Side-chain substitutions in a minibinder against YtxJ

The target was the bacillithiol system redox-active protein YtxJ from Flavobacteriales.

Target sequence: MGLFSNKQKTAFPWVKLTSSEQLQELLQSSETKPVLLFKHSTRCSISSMALNRFENQMDPEKATCVYLDLLVYRSLSNEIEALTGVQHQSPQAILISNHKVIYTETHNGISASDILKLI

Starting binder sequence: SALLRSILEDVAQAERHMEKTLSPEQQRIFREALFRALRSGSLARAREVREFLLERARLQDDPEAEETWSFGASILTQVLRYLEEEAAAQ

Predicted structure:
Amino acid sequence: MGLFSNKQKTAFPWVKLTSSEQLQELLQSSETKPVLLFKHSTRCSISSMALNRFENQMDPEKATCVYLDLLVYRSLSNEIEALTGVQHQSPQAILISNHKVIYTETHNGISASDILKLI
Amino acid sequence: SALLRSILEDVAQAERHMEKTLSPEQQRIFREALFRALRSGSLARAREVREFLLERARLQDDPEAEETWSFGASILTQVLRYLEEEAAAQ
């Protein structure tokens, strides 16, 4: 063995959002670390391309990156809209810091590099 | 401009996507809405079309169709940014 170089890419460390209680905990945690909500529709090509691009460019240590499966948890997206005033779209990224939305984009506008400039 | 080129690239992508996800009649409605906004050069028209596209998205049961209409609305968000930049430059 010695040193064997592991060139394998590790899976992006998504926190999967599955409940309203979890959403509240994540929003609370935005007081200490920004929270990036990524809404994704798993069977849709535009969402998949946006997710791939984001995963390749984002530094997951800079924000709590939260994945929302819109095919299963659409009600949570509606809750996010009620809490933030940001209209539901798919795919969509919303960056929250200290309970405030500081970035929102959709589709091809979603940019990890722009998000990183804000945090 | 870079923003205008990005809008045109997104329109081409939307046309490819709608061909796989929308009925022929809905494709015609989608295309007419986009091009009406683009040809008008009008902030008011672009806002109106964006809201139309978002409403169409909300009515879809099929998530791929929903995403197609929502992508159209996203293009109109970019069109609004472009028109606002042009107005500010004058």

Every structure and every effect on binding described here was a computed estimate, and none was measured.

With Q78H, the binder likely ranked above the starting design. Q78, on the binder's helix 4, had no stable partner, whereas histidine hydrogen-bonded to E105 on a target strand. Binder E67 also gained a bond to the backbone of target I46. The ring probably offered the carboxylate a well-placed donor, and this variant became the baseline.

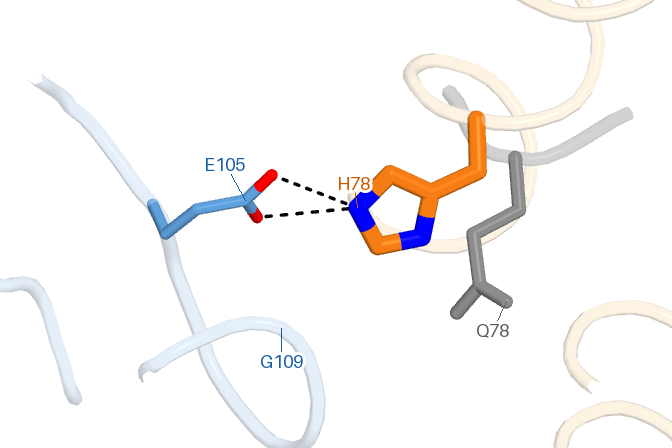
Q78H beside target E105 and G109, with the old side chain gray, the new one orange and target residues blue. In every panel, a dashed line is a polar contact in that particular model; some don't hold up in repeat predictions, and the text doesn't count them.

For E66Q, also on helix 4, the predicted call was much weaker binding. Glutamate had formed a salt bridge with target R74, but the neutral amide only grazed R74 and H88. Binder S70 gained a hydrogen bond to target H107 while losing those to Q89, so the damage may have spread beyond the lost charge pair.

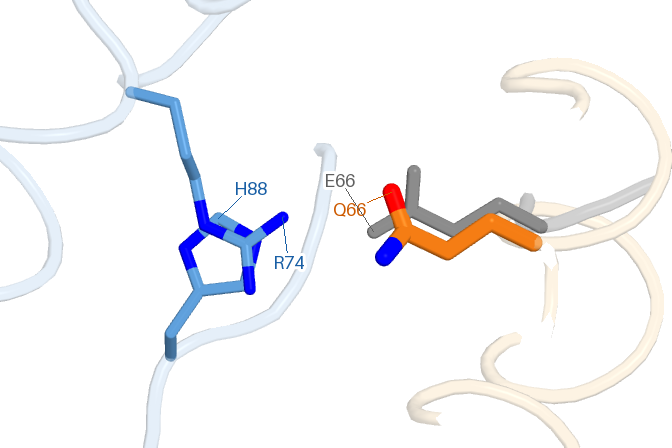
E66Q with target R74 and H88.

Following L54R, the target was expected to be bound far worse than by the baseline. This helix 3 leucine had rested against Q89 in a target loop. With arginine, the complex could not be placed reliably, perhaps because the larger side chain did not suit that spot.

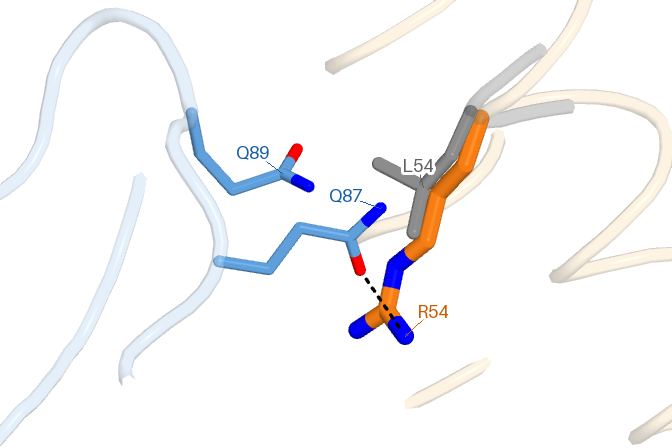
L54R with target Q87 and Q89.

When Q13V was made in helix 1, predicted binding went down sharply. Glutamine had hydrogen-bonded to target N108, which a valine side chain cannot do. No dependable binding geometry emerged, suggesting that this polar contact mattered.

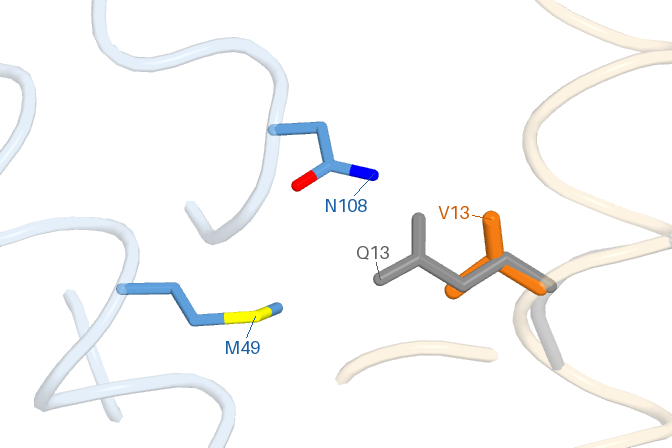
Q13V laid onto the earlier design's pose, with target M49 and N108.

With E66D, the binder likely ranked far below the baseline. Aspartate kept the salt bridge to target R74, so charge alone was not enough. Binder D10 gained contact with target N108, but binder E67 lost its bond to the target's I46 backbone. The shorter side chain may have held the bridge at the expense of the surrounding fit.

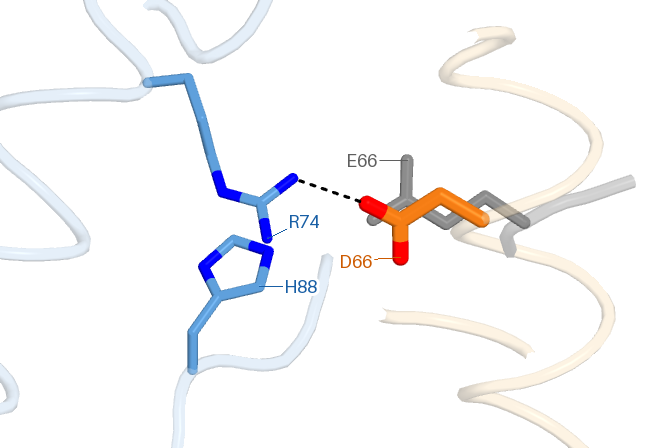
E66D with target R74 and H88.

The prediction for E64L was a large reduction in binding. This helix 4 glutamate had lain against C44 in a target loop, and leucine left the binder's placement uncertain. A purely hydrophobic group may have been a poor match for that loop's polar backbone.

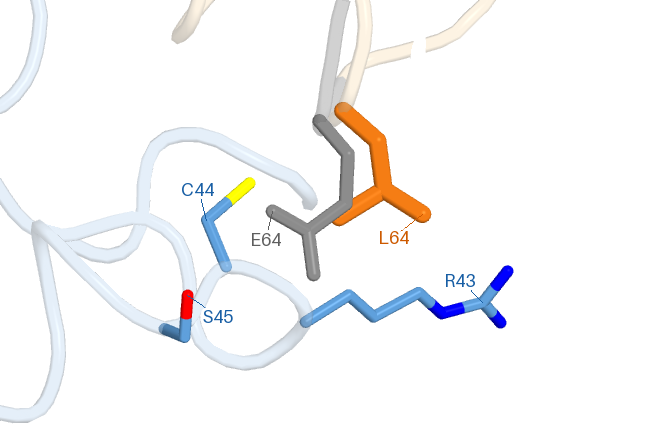
E64L with target R43, C44 and S45.

After Q13Y, the modelled hold on the target was far weaker than the baseline's. Glutamine's hydrogen bond to target N108 gave way to an unresolved arrangement. Tyrosine can form hydrogen bonds, but its rigid ring presumably could not put the hydroxyl where the amide had been.

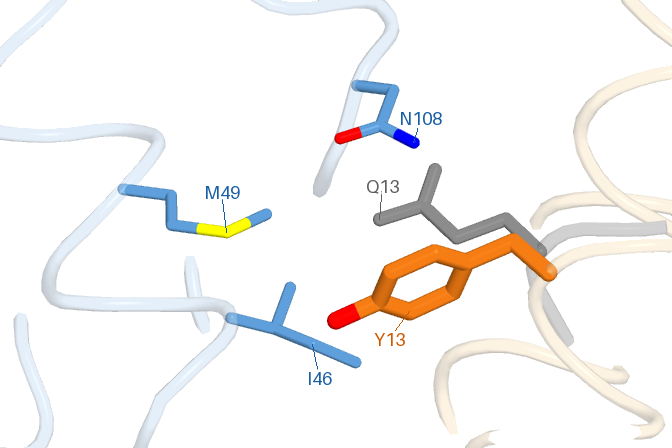
Q13Y with target I46, M49 and N108.

Making E67D sent predicted binding steeply down. This helix 4 glutamate had nestled among target C44, I46, S47, S90 and P91, hydrogen-bonding to the S47 side chain and the backbone of I46 and S47. Aspartate gave no trustworthy complex. Backbone amides near the start of a helix welcome a carboxylate, and one methylene less probably left it out of reach.

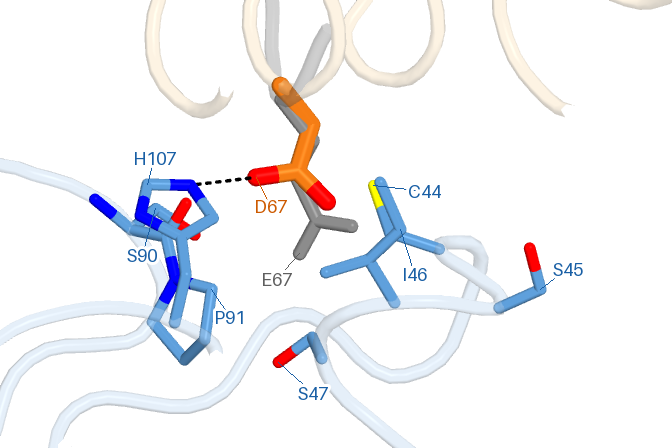
E67D with target C44, S45, I46, S47, S90, P91 and H107.

With F71T, the binder likely fell well below the baseline. The phenylalanine, on helix 4, had pressed against target I46 and H107, while its backbone hydrogen-bonded to H107. The threonine variant found no convincing position, plausibly because a small polar side chain could not cover that surface.

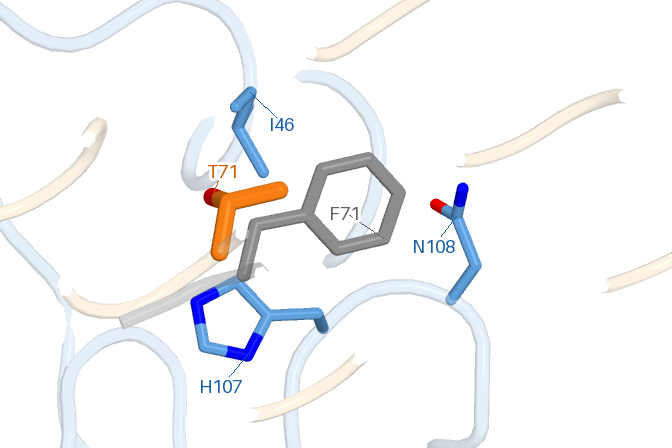
F71T with target I46, H107 and N108.

For S70E, the computed verdict was much poorer binding. This helix 4 serine had hydrogen-bonded to target Q89 through both side chain and backbone. Glutamate instead leaned on Q89 and bonded to the target's S90 backbone, while binder E67 lost its backbone bond to target H107. The longer side chain seemingly disturbed a close fit.

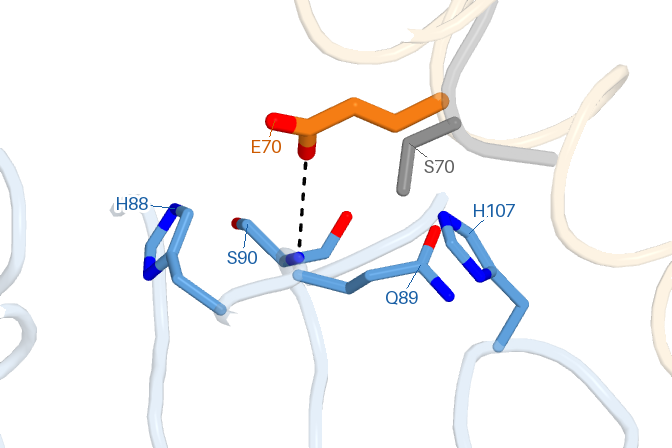
S70E with target H88, Q89, S90 and H107.

Following H78L, the target was expected to be bound less well. Leucine could not replace histidine's hydrogen bond to target E105 and found no lasting contact. Binder S74 switched its hydrogen bond from target T106 to H107, and binder E67 lost bonds to target I46 and H107. This supported a role for a well-placed donor at position 78.

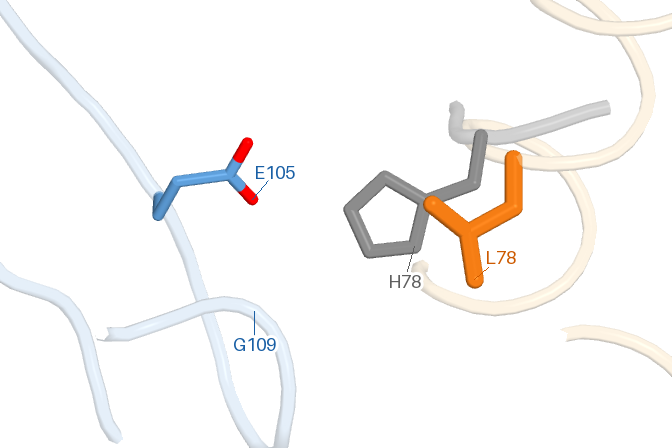
H78L with target E105 and G109.

When E66S was made, predicted binding dropped a long way. Serine had neither the charge nor the length for glutamate's salt bridge to target R74, and the docking became unreliable. Taken with glutamine and aspartate, it suggested that this position needed both.

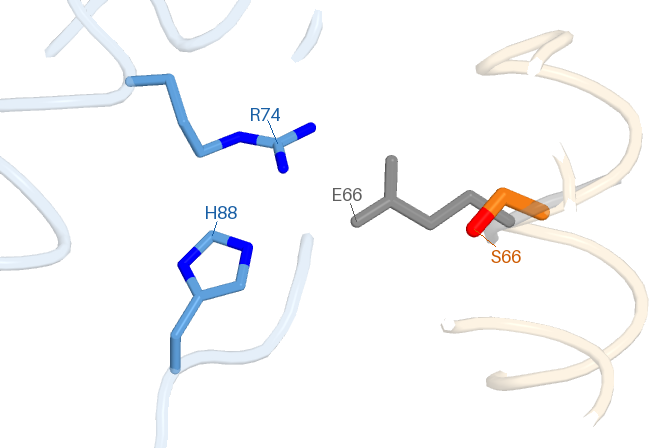
E66S with target R74 and H88.

With V49S, the binder likely ranked above the baseline. Neither residue at this helix 3 position made steady contact with the target, although binder D10 gained contact with target N108. Any benefit was presumably indirect, and the contacts did not establish its cause. This variant, carrying Q78H and V49S, became the baseline.

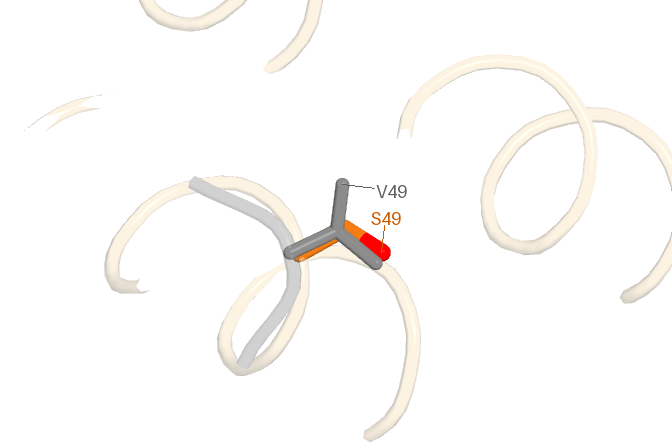
V49S, with no target residue close enough to be drawn.

S70E was then tried on this new baseline, and the predicted call was again a large loss. Serine's hydrogen bonds to target Q89 were once more exchanged for packing on that residue and a bond to the target's S90 backbone. Binder E66 and E67 lost their respective bonds to target H88 and H107, so the new bond apparently did not repay the disruption.

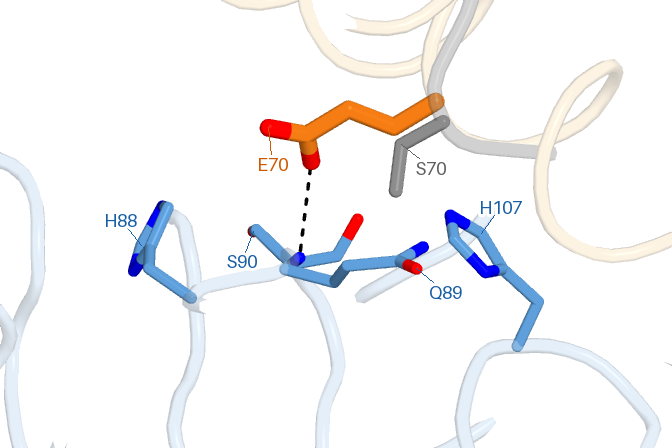
S70E with target H88, Q89, S90 and H107.

Following R36G, the target was expected to be bound about as well as before. Neither arginine nor glycine at this helix 2 position engaged the target consistently, which probably explained the indifference. The substitution was not carried forward.

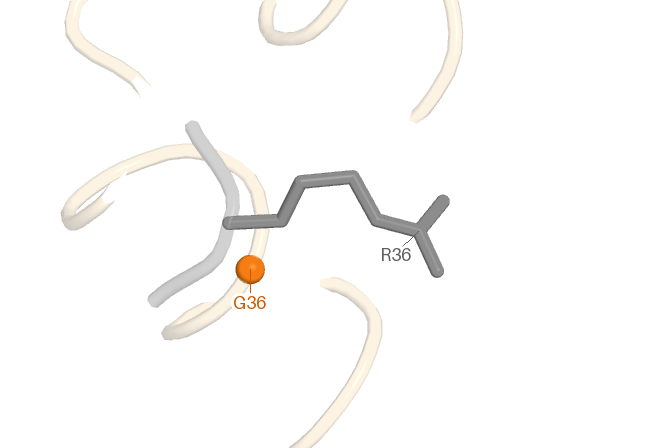
R36G, with no target residue near enough to show.

Making Q13L brought predicted binding far down. Leucine is close to glutamine in size but lacks the amide that bonded to target N108, and the complex could not be modelled with confidence. All three replacements pointed to a need for a flexible polar side chain here.

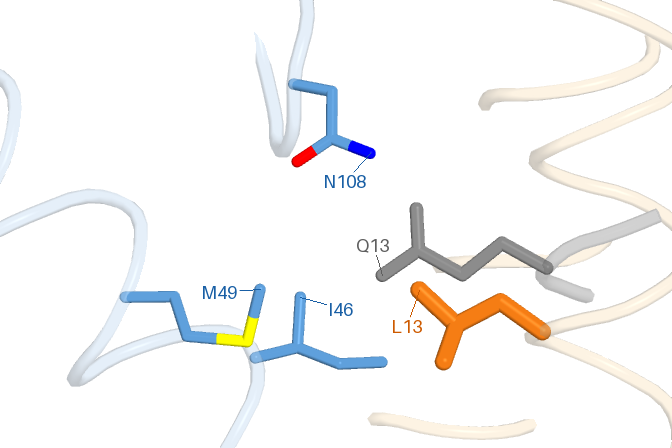
Q13L with target I46, M49 and N108.

With L54Y, the binder likely ranked far below the baseline. Leucine had simply rested on target Q89, while tyrosine touched both Q87 and Q89 and hydrogen-bonded to Q89. These added contacts did not explain the loss, though the earlier arginine result also suggested that extra bulk was unwelcome.

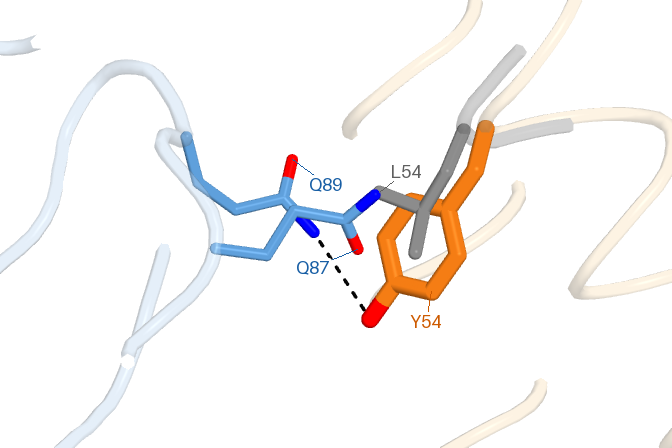
L54Y with target Q87 and Q89.

The prediction for D10Q, on helix 1, was reduced binding. Glutamine still touched target N108 but lost aspartate's hydrogen bond to it. Binder E64 and E67 gained bonds to target S45 and S41, respectively, while E67 lost its bond to the target's I46 backbone. The short carboxylate was probably the better partner for the asparagine amide.

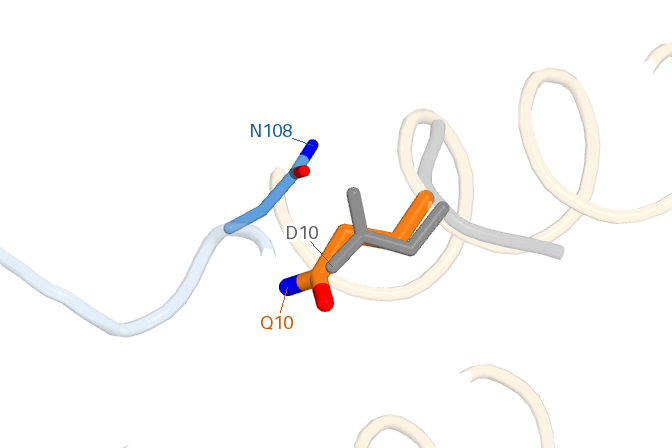
D10Q with target N108.

When M18A was made in helix 1, predicted binding went up. Neither side chain had a steady target contact. However, binder E64 gained a hydrogen bond to the target's S45 backbone, and binder E67 gained bonds to target S41 and S90 while losing the one to I46. Altered packing within the binder may have reseated helix 4, though similar shifts had accompanied the loss with D10Q. The substitution was kept.

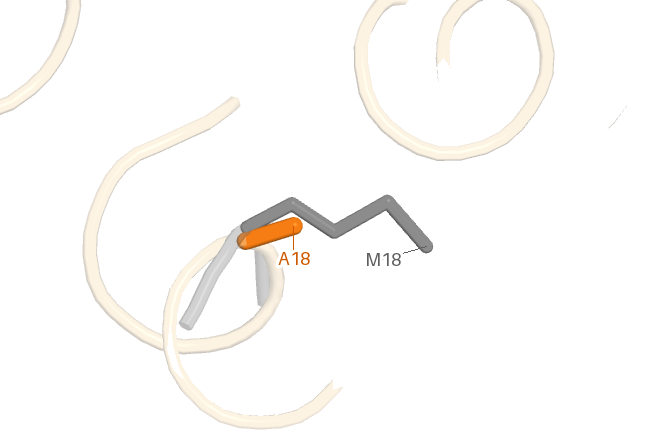
M18A, with no target residue within drawing range.

The best design overall combined Q78H, V49S and M18A. It had a confidently modelled interface and was predicted to bind far better than the starting design.

Final binder sequence: SALLRSILEDVAQAERHAEKTLSPEQQRIFREALFRALRSGSLARARESREFLLERARLQDDPEAEETWSFGASILTHVLRYLEEEAAAQ

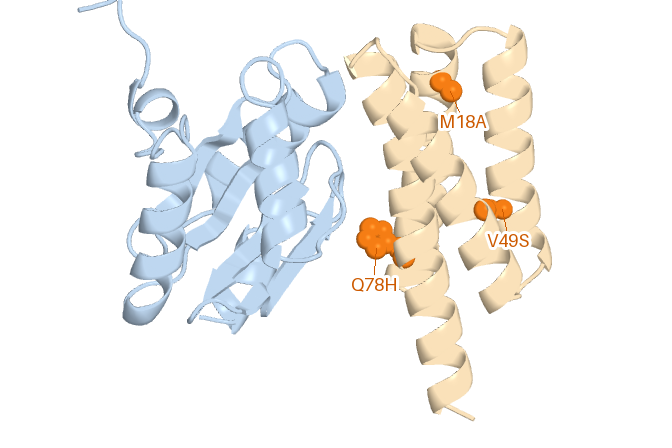
The final complex, with the target pale blue, the binder pale orange and the side chains that differ from the start as orange spheres.

The predictions favored an interface carried by binder helix 4. It needed full-length glutamates at 66, facing target R74 and H88, and at 67, among target S41, C44, S47 and S90. It also favored glutamate at 64 beside target C44 and S45, a small serine at 70 against target Q89, and a large hydrophobic ring at 71 over target I46 and H107. Histidine at 78 suited target E105, which also paired with the binder's untested R81. From the other helices, binder D10 and Q13 supplied hydrogen bonds to target N108, and a compact leucine at 54 lay against target Q87 and Q89.

Away from the interface, the predictions favored the smaller serine at 49 and alanine at 18. They argued against shortening or neutralizing the glutamates at 66 and 67, putting hydrophobic residues at 13, 64 or 78, shrinking 71, and enlarging 10, 54 or 70, even when the larger side chain offered a new hydrogen bond.